# Side-chain changes at a nanobody interface with a YueH-like protein

The target was a YueH-like protein from Salinicoccus, or possibly one domain of it. Its site was largely helical, with acidic residues such as E45, D46, E48, D49, E50 and E61 lying alongside the nonpolar I52, A53, F56 and A65.

Target sequence: MQQTKIDIGGATAPAYIYDNDKETYIISIPYINFSLELSQALPREDAEDEIIAHLFHMMDEDECAEIAGTLMDAADKQ

Starting nanobody sequence: EVQLQASGGGFVQPGGSLRLSCAASGATSNTVLMGWFRQAPGKEREFVSAILISGEEKHYYADSVKGRFTISRDNSKNTVYLQMNSLRAEDTATYYCAWVLRIGTSVYKSYWGQGTQVTVSS

In silico complex, binder last:
């Protein structure tokens, strides 16, 4: 399990990326009550797009893109 | 540049139906997401529904509208629709469509329509 830090509205929050049996990632950002399961078979751009689709309701596209990139950087380290 | 025209709003009684349309013009070939949001006076904008079209198409709905609203699209017309059934007073809002395009590596741009008013009242 990887932990990383993301910026939400100018504040730093922890995010957790769990490798579920080399098949999916389970991503959690507790401060905003966010949880998402992604297939590891997705190309990175598609994974980022899916993360953005789940974040876009609460923040602008620049914030969404930055968070998605940070999460996938952490996922790729595993 | 993308321009969005939302239409289909109106006045309807509780239990009624409306179909919203959002037509896009301009360069939309890199579209990732098309969605609907709404805002009632004095409230924050809230998510209603979206289509993710990057990769395998997926549809998302806010819990408050699941089972009542259906999002769809027509690629030949560059248009996204929101079919709203079983309307309730709490659905009264200005409805905005949004399109999100990928314009670079991890770089996105959103475009928003001017909104269409939906009023549900007896």
């Amino acid at each position: 399990m990887q932990q990383t830090k993301i910026d939400i509205g100018g504040a730093t929050a922890p995010a957790y990326i769990y490798d579920n049996d080399k098949e999916t990632y389970i991503i959690s950002i507790p401060y905003i009550n966010f949880s998402l399961e992604l297939s590891q078979a997705l190309p990175r751009e598609d994974a980022e797009d899916e993360i953005i689709a789940h974040l876009f309701h609460m923040m602008d596209e620049d914030e969404c893109a930055e968070i998605a990139g940070t999460l996938m950087d952490a996922a790729d380290k595993q | 540049e993308v321009q969005l025209q939302a239409s289909g709003g109106g006045f309807v009684q509780p239990g009624g139906s409306l179909r919203l349309s959002c037509a896009a013009s301009g360069a939309t070939s890199n579209t990732v997401l098309m969605g609907w949001f709404r805002q009632a006076p004095g409230k924050e904008r809230e998510f209603v529904s979206a289509i993710l079209i990057s990769g395998e198409e997926k549809h998302y709905y806010a819990d408050s509208v699941k089972g009542r609203f259906t999002i769809s699209r027509d690629n030949s017309k560059n248009t996204v629709y929101l079919q709203m059934n079983s309307l309730r007073a709490e659905d009264t809002a200005t409805y905005y469509c949004a399109w999100v395009l990928r314009i670079g590596t991890s770089v996105y741009k959103s475009y928003w329509g001017q909104g269409t008013q939906v009023t549900v009242s007896s």

Residues are numbered sequentially along each chain, without an antibody numbering scheme. All structures and shifts in binding were computed, and none was measured. Each mutant was made from, and compared with, the running best.

## CDR1 and CDR2 beside the target's D49

The first mutant, L52→R, replaced a CDR2 leucine that rested against the target's D49 and E50. The binder ended up with weaker predicted binding, and no reliable pose emerged. Although arginine complements acids, this position may have needed leucine's shape more than a charge.

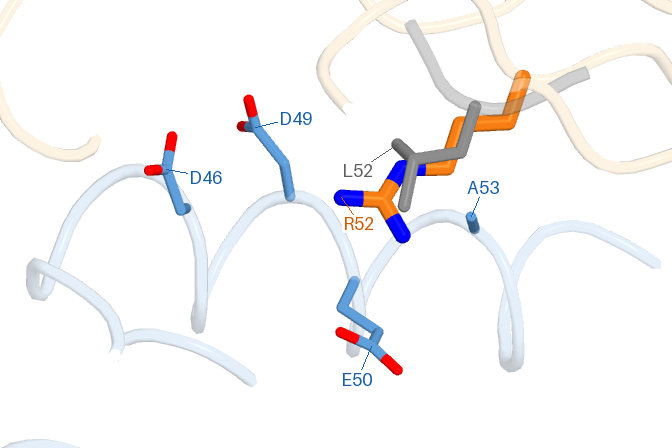
The binder's L52→R near target D46, D49, E50 and A53, with the old side chain gray, the new one orange and target residues blue. Dashes in these pictures mark polar contacts in a single prediction; the text goes by what most predictions agree on, which may be fewer bonds.

S54→L removed a CDR2 serine that hydrogen-bonded to the target's D46 and D49. With leucine swapped in, the model gave a much weaker binder and could not place it confidently. Leucine is bulkier and has no hydroxyl, which probably left those carboxylates without a partner.

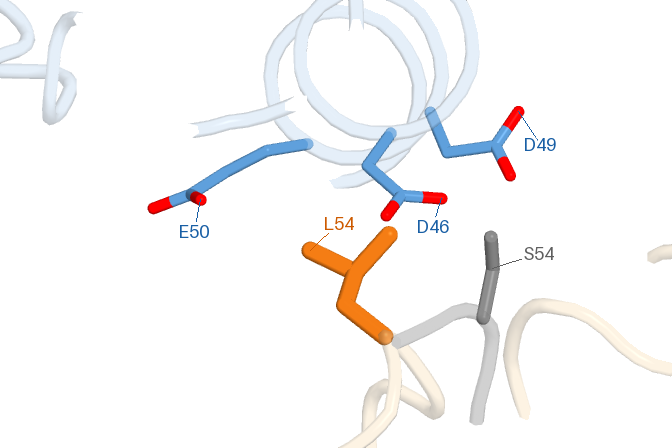
The binder's S54→L beside target D46, D49 and E50.

V32→P and T105→R came together. The CDR1 valine lay against the target's D49, while the CDR3 threonine made no lasting contact. According to the model, the pair likely enhanced binding greatly, and it became the running best. P32 still touched D49, R105 found no steady partner, and the binder's Y60 gained contact with the target's A53. These contacts hardly explained the gain. A stiffer loop or added positive charge near an acidic surface might have contributed, but neither change was tested alone.

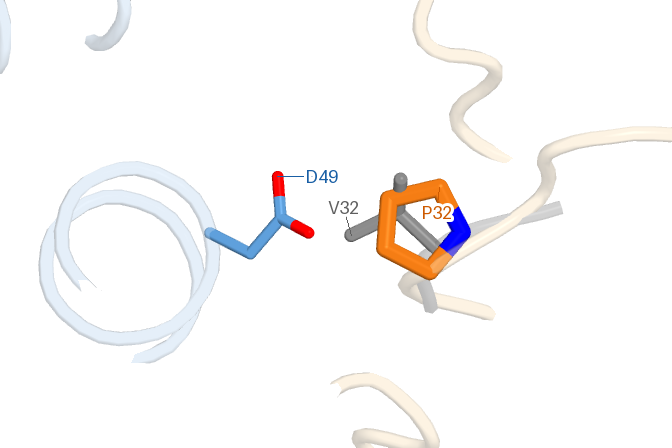
The binder's V32→P next to target D49.

## CDR3 along the acidic and nonpolar surfaces

R102→G and K109→Q removed two positive charges. R102 had formed salt bridges with the target's E45, E48 and D49, whereas K109 only grazed E61. The binder ended up far worse in the prediction, with no dependable pose. Losing the arginine's bridges was the more plausible cause, although the changes were not separated.

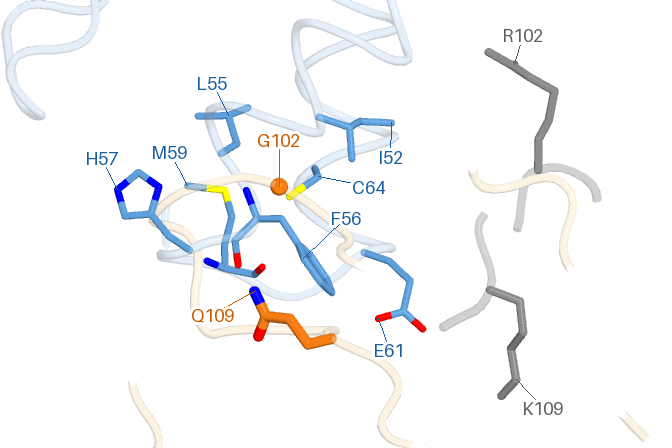
The binder's R102→G and K109→Q overlaid on the earlier pose, with target residues including I52, F56, H57 and E61.

The next mutant combined P32→G, S54→R and Y108→F. All three original residues touched the target's D49, with S54 also bonding to D46 and Y108 hydrogen-bonding to D49 while lying against I52, E61 and A65. These swaps produced a much weaker predicted binder. G32 bonded to D49 through its backbone and R54 bridged to E45 and D46, but F108 kept only I52 and A65, and the binder's S110 lost its backbone bond to E61. The new salt bridges apparently could not offset what was lost.

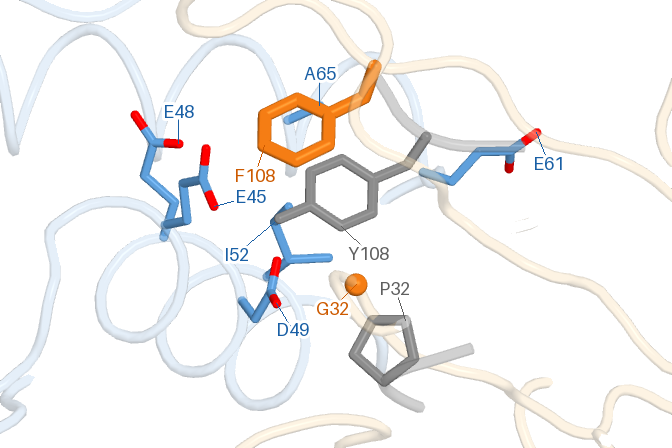
The binder's Y108→F and P32→G near target E48, D49, I52, E61 and A65.

S106→P replaced a serine that hydrogen-bonded to the target's E48. The model indicated that it likely enhanced binding, and it was carried forward. Proline settled against the target's E48, A65 and G69. Elsewhere, the binder's R105 gained a salt bridge to E45, and Y108 a hydrogen bond to the backbone of D49. The compact ring probably suited the surface left open by alanine and glycine, and may also have steadied CDR3.

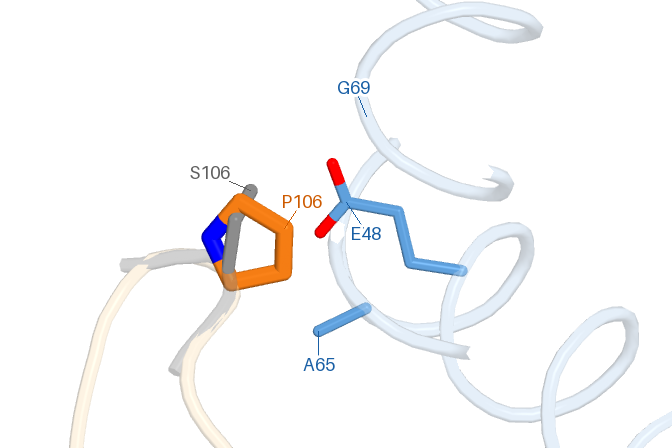
The binder's S106→P beside target E48, A65 and G69.

G55→D, A98→M and Y108→F were then combined. G55 and A98 only brushed the target's D46 and F56, respectively, while Y108 bonded to both the side chain and backbone of D49. The binder ended up with far poorer computed binding and no settled pose. An acid near D46, crowding near F56 and the missing tyrosine hydroxyl could each have been responsible.

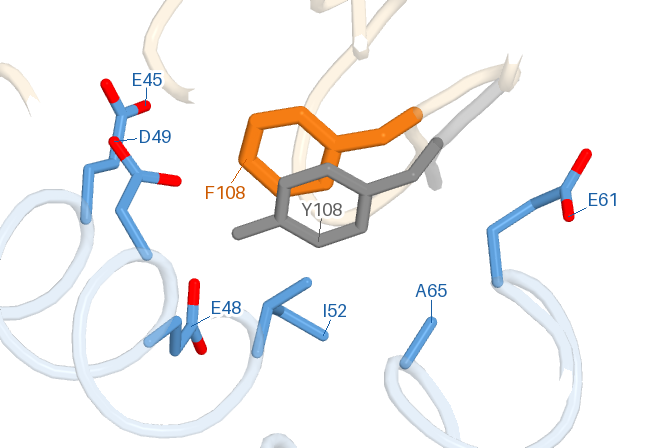
The binder's Y108→F overlaid on the earlier pose, near target D49, I52, E61 and A65.

## The surroundings of the target's A53 and F56

L33→I and S54→H altered a leucine lying on the target's A53 and F56 and a serine then bonded to D46. Swapping them in gave a much weaker predicted binder whose position was uncertain. Isoleucine branches closer to the backbone than leucine, and histidine needs more room than serine, so either may have fitted poorly.

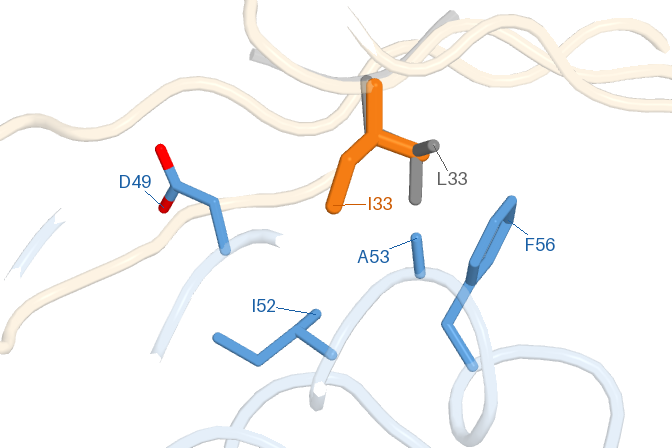
The binder's L33→I near target D49, I52, A53 and F56.

Another mutant carried M34→T, E56→G and S110→A. The binder's M34 and E56 had no persistent target contact, while S110 touched the target's F56 and hydrogen-bonded to E61 through both backbone and side chain. By the model's account, the set likely enhanced binding, and it became the running best. A110 kept the packing and the backbone bond, although the binder's R102 lost its bond to the backbone of E45 and R105 lost its salt bridge. The serine hydroxyl thus seemed dispensable. Removing a negative charge may have helped against this acidic target, but the contacts did not account for the gain.

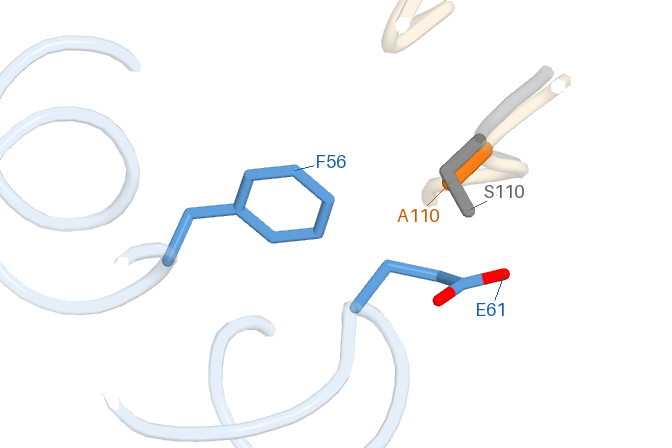
The binder's S110→A beside target F56 and E61.

L52→I and S54→Y changed a leucine touching the target's D49, E50 and A53 and a serine now bonded to D49. The binder ended up far worse by prediction, and no convincing pose was found. Tyrosine retained a hydroxyl but probably held it too far out, and the altered branching at position 52 may have added to the misfit.

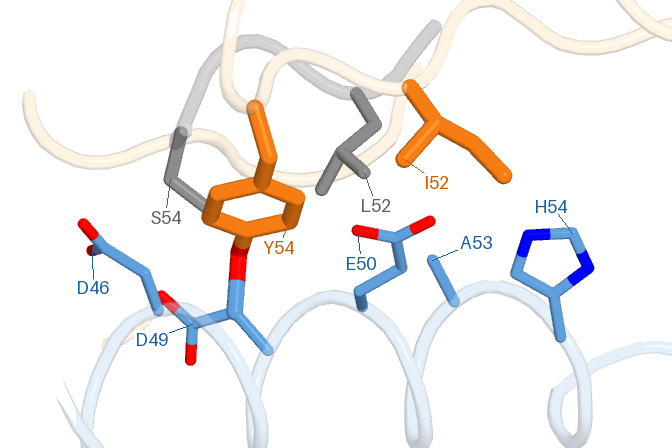
The binder's L52→I and S54→Y near target D46, D49, E50 and A53.

L33→M and S54→G replaced the leucine covering the target's I52, A53 and F56 and the serine bonded to D49. With both swapped in, the modelled binder was much weaker. M33 kept A53 and F56 but missed I52, G54 scarcely reached D46, and the binder's P106 slipped off E48 and G69. Small size alone was seemingly insufficient at position 54, though methionine may have shared the blame.

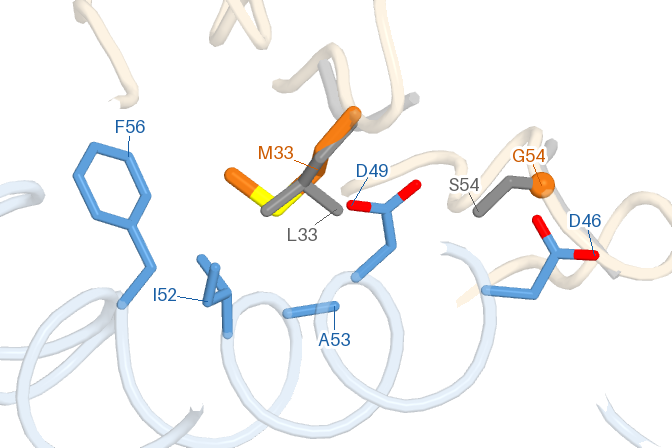
The binder's L33→M and S54→G near target D46, D49, I52, A53 and F56.

## Loop contacts around the target's E45, E48 and D49

R102→H, P106→L and K109→D all fell in CDR3. R102 had bridged to the target's E48 and D49, P106 had rested on E48, A65 and G69, and K109 had skimmed E61. The model suggested that they likely diminished binding sharply. H102 made hydrogen bonds to E45 and D49 but no salt bridges, L106 lost A65, and D109 remained marginally in contact with E61. The binder's R105 also came near the target's like-charged R44. Reduced positive charge and a poorer loop fit were both plausible causes.

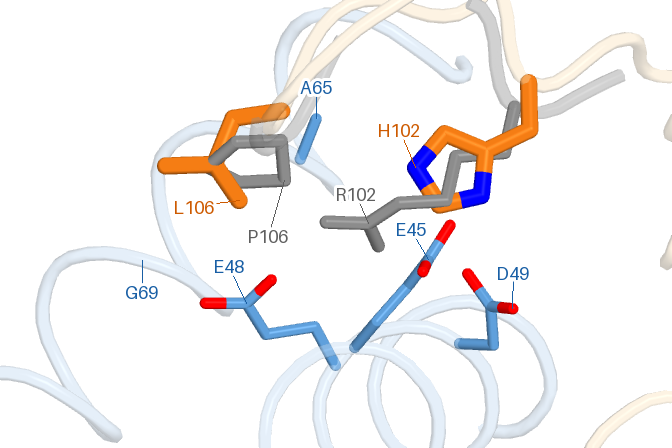
The binder's R102→H and P106→L near target E45, E48, D49, A65 and G69.

S54→V, V100→M and Y108→R were tested together. S54 and Y108 had bonded to the target's D49, the tyrosine also spanning I52, E61 and A65, and V100 had touched F56. The binder ended up with much lower predicted affinity. V54 merely touched D46, M100 extended to E61, and R108 bridged to E48 and D49 but left E61 and A65. The binder's P32, L33 and F37 each lost contact with part of the site, suggesting a shift that the added charge could not repay.

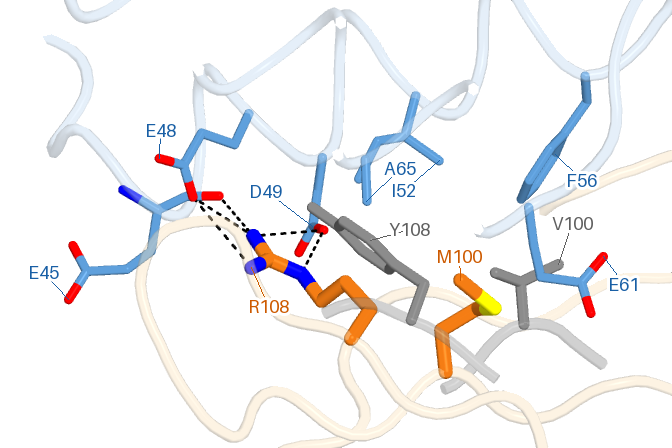
The binder's Y108→R and V100→M near target E48, D49, I52, F56, E61 and A65.

P32→N, S54→D and R102→L replaced residues that met the target's D49 through packing, a hydrogen bond and a salt bridge, respectively. The swaps yielded a far weaker computed binder without a trustworthy pose. Adding an acid while removing a base probably worked against the surrounding carboxylates.

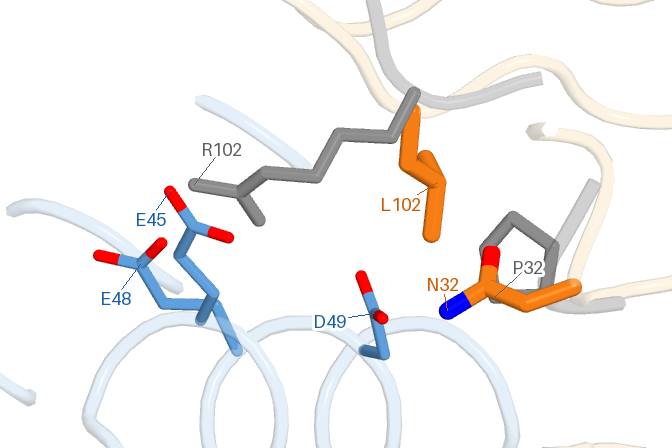
The binder's R102→L and P32→N overlaid on the earlier pose, near target E45, E48 and D49.

## The stretch from the target's D46 to F56

S54→H was examined alone, again replacing the serine bonded to the target's D49. From what the model showed, it likely diminished binding. The histidine touched the target's L42, D46 and E50 and hydrogen-bonded to E50, but lost D49. The binder's L33, K58 and Y60 also lost packing against I52, E50 and A53, respectively. The larger ring appeared to gain local contacts at the expense of the wider fit.

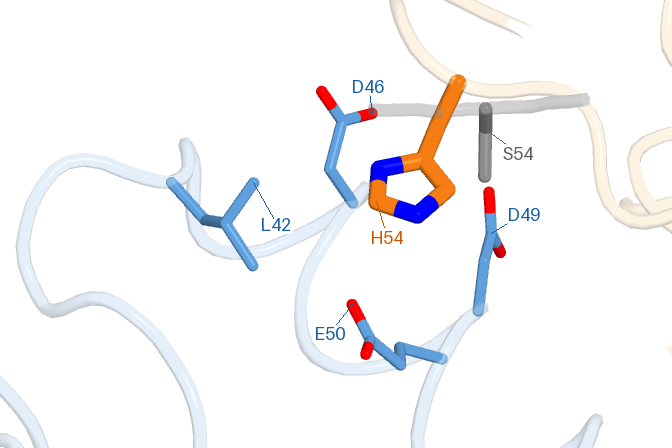
The binder's S54→H among target L42, D46, D49 and E50.

L33→R changed the leucine seated on the target's I52, A53 and F56. The binder ended up with far worse predicted binding and could not be positioned reliably. A long, charged side chain was probably ill suited to this nonpolar patch, however acidic its surroundings.

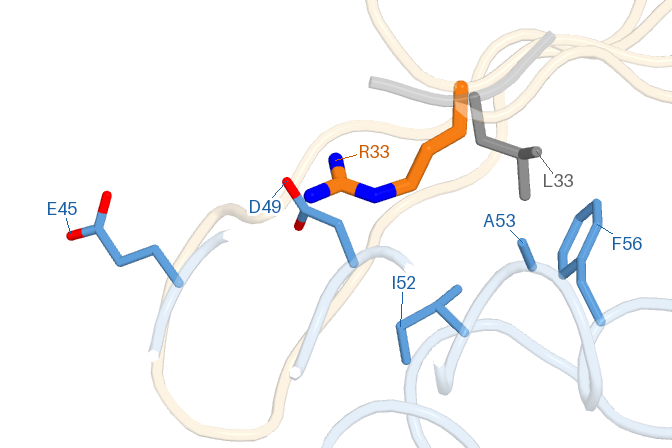
The binder's L33→R overlaid on the earlier pose, near target D49, I52, A53 and F56.

P32→R, R102→E and Y108→F again altered the target D49's partners: the proline packed on it, the arginine paired with it and the tyrosine hydrogen-bonded to it. Once they were swapped in, the model gave a much weaker binder and no clear pose. Glutamate at 102 would be expected to repel the target's E48 and D49, though its effect was not isolated.

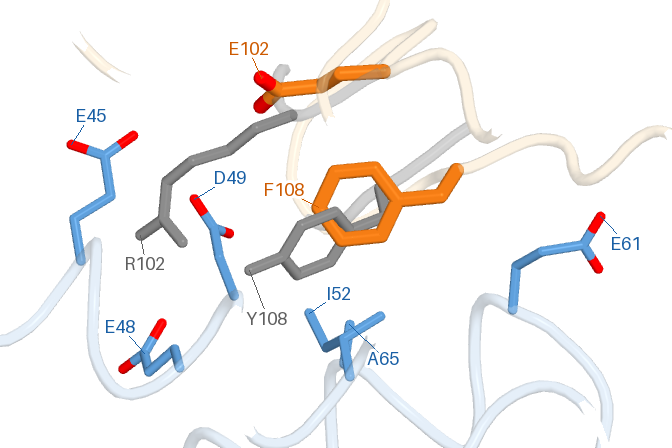
The binder's Y108→F and R102→E near target E45, E48, D49, I52 and A65.

L33→Y and S54→R enlarged the leucine on the target's I52, A53 and F56 and the serine bonded to D49. The model indicated that the pair likely diminished binding considerably. Y33 kept A53 and F56 but not I52, R54 touched D46 and formed a salt bridge with D49, and the binder's Y60 lost A53. Charge pairing again seemed unable to make up for disturbed packing.

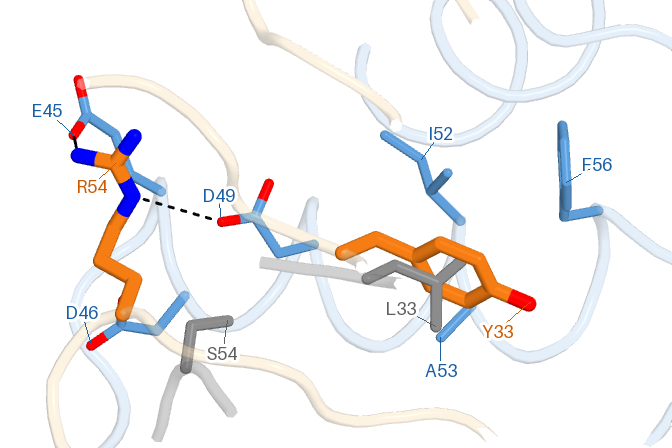
The binder's S54→R and L33→Y near target D46, D49, I52, A53 and F56.

## The interface as a whole

The best design overall carried V32→P, M34→T, E56→G, T105→R, S106→P and S110→A. It was predicted to bind far better than the starting nanobody, with a confidently modelled interface.

Final nanobody sequence: EVQLQASGGGFVQPGGSLRLSCAASGATSNTPLTGWFRQAPGKEREFVSAILISGGEKHYYADSVKGRFTISRDNSKNTVYLQMNSLRAEDTATYYCAWVLRIGRPVYKAYWGQGTQVTVSS

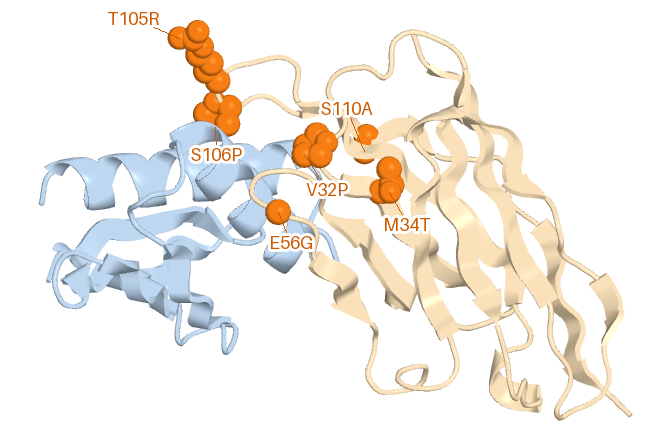
The final complex, with the target pale blue, the binder pale orange and side chains that differ from the start as orange spheres.

The predictions favored a binder that surrounded the target's D49 with well-fitted partners: a small hydroxyl-bearing serine at 54, leucine at 52, arginine at 102 reaching E48 as well, and tyrosine at 108 combining hydrogen bonds with packing on I52 and A65. Support for the latter two came only from mutants with several changes. On the nonpolar patch, they favored leucine at 33, with the binder's F37, V100, A110 and W112 also enclosing the target's F56. Proline suited position 106, opposite A65 and G69, and accompanied the large predicted gain at 32, while alanine sufficed at 110, where the backbone bonded to E61. The binder's F47, K58 and Y60 met the target's H57, E50 and H54, respectively, but were never varied.

The predictions argued against replacing S54 with any residue tried, and against combinations that removed R102's charge or Y108's hydroxyl. They also disfavored arginine in place of the leucines at 33 and 52: even on this acidic target, positive charge appeared useful only where it preserved the packing.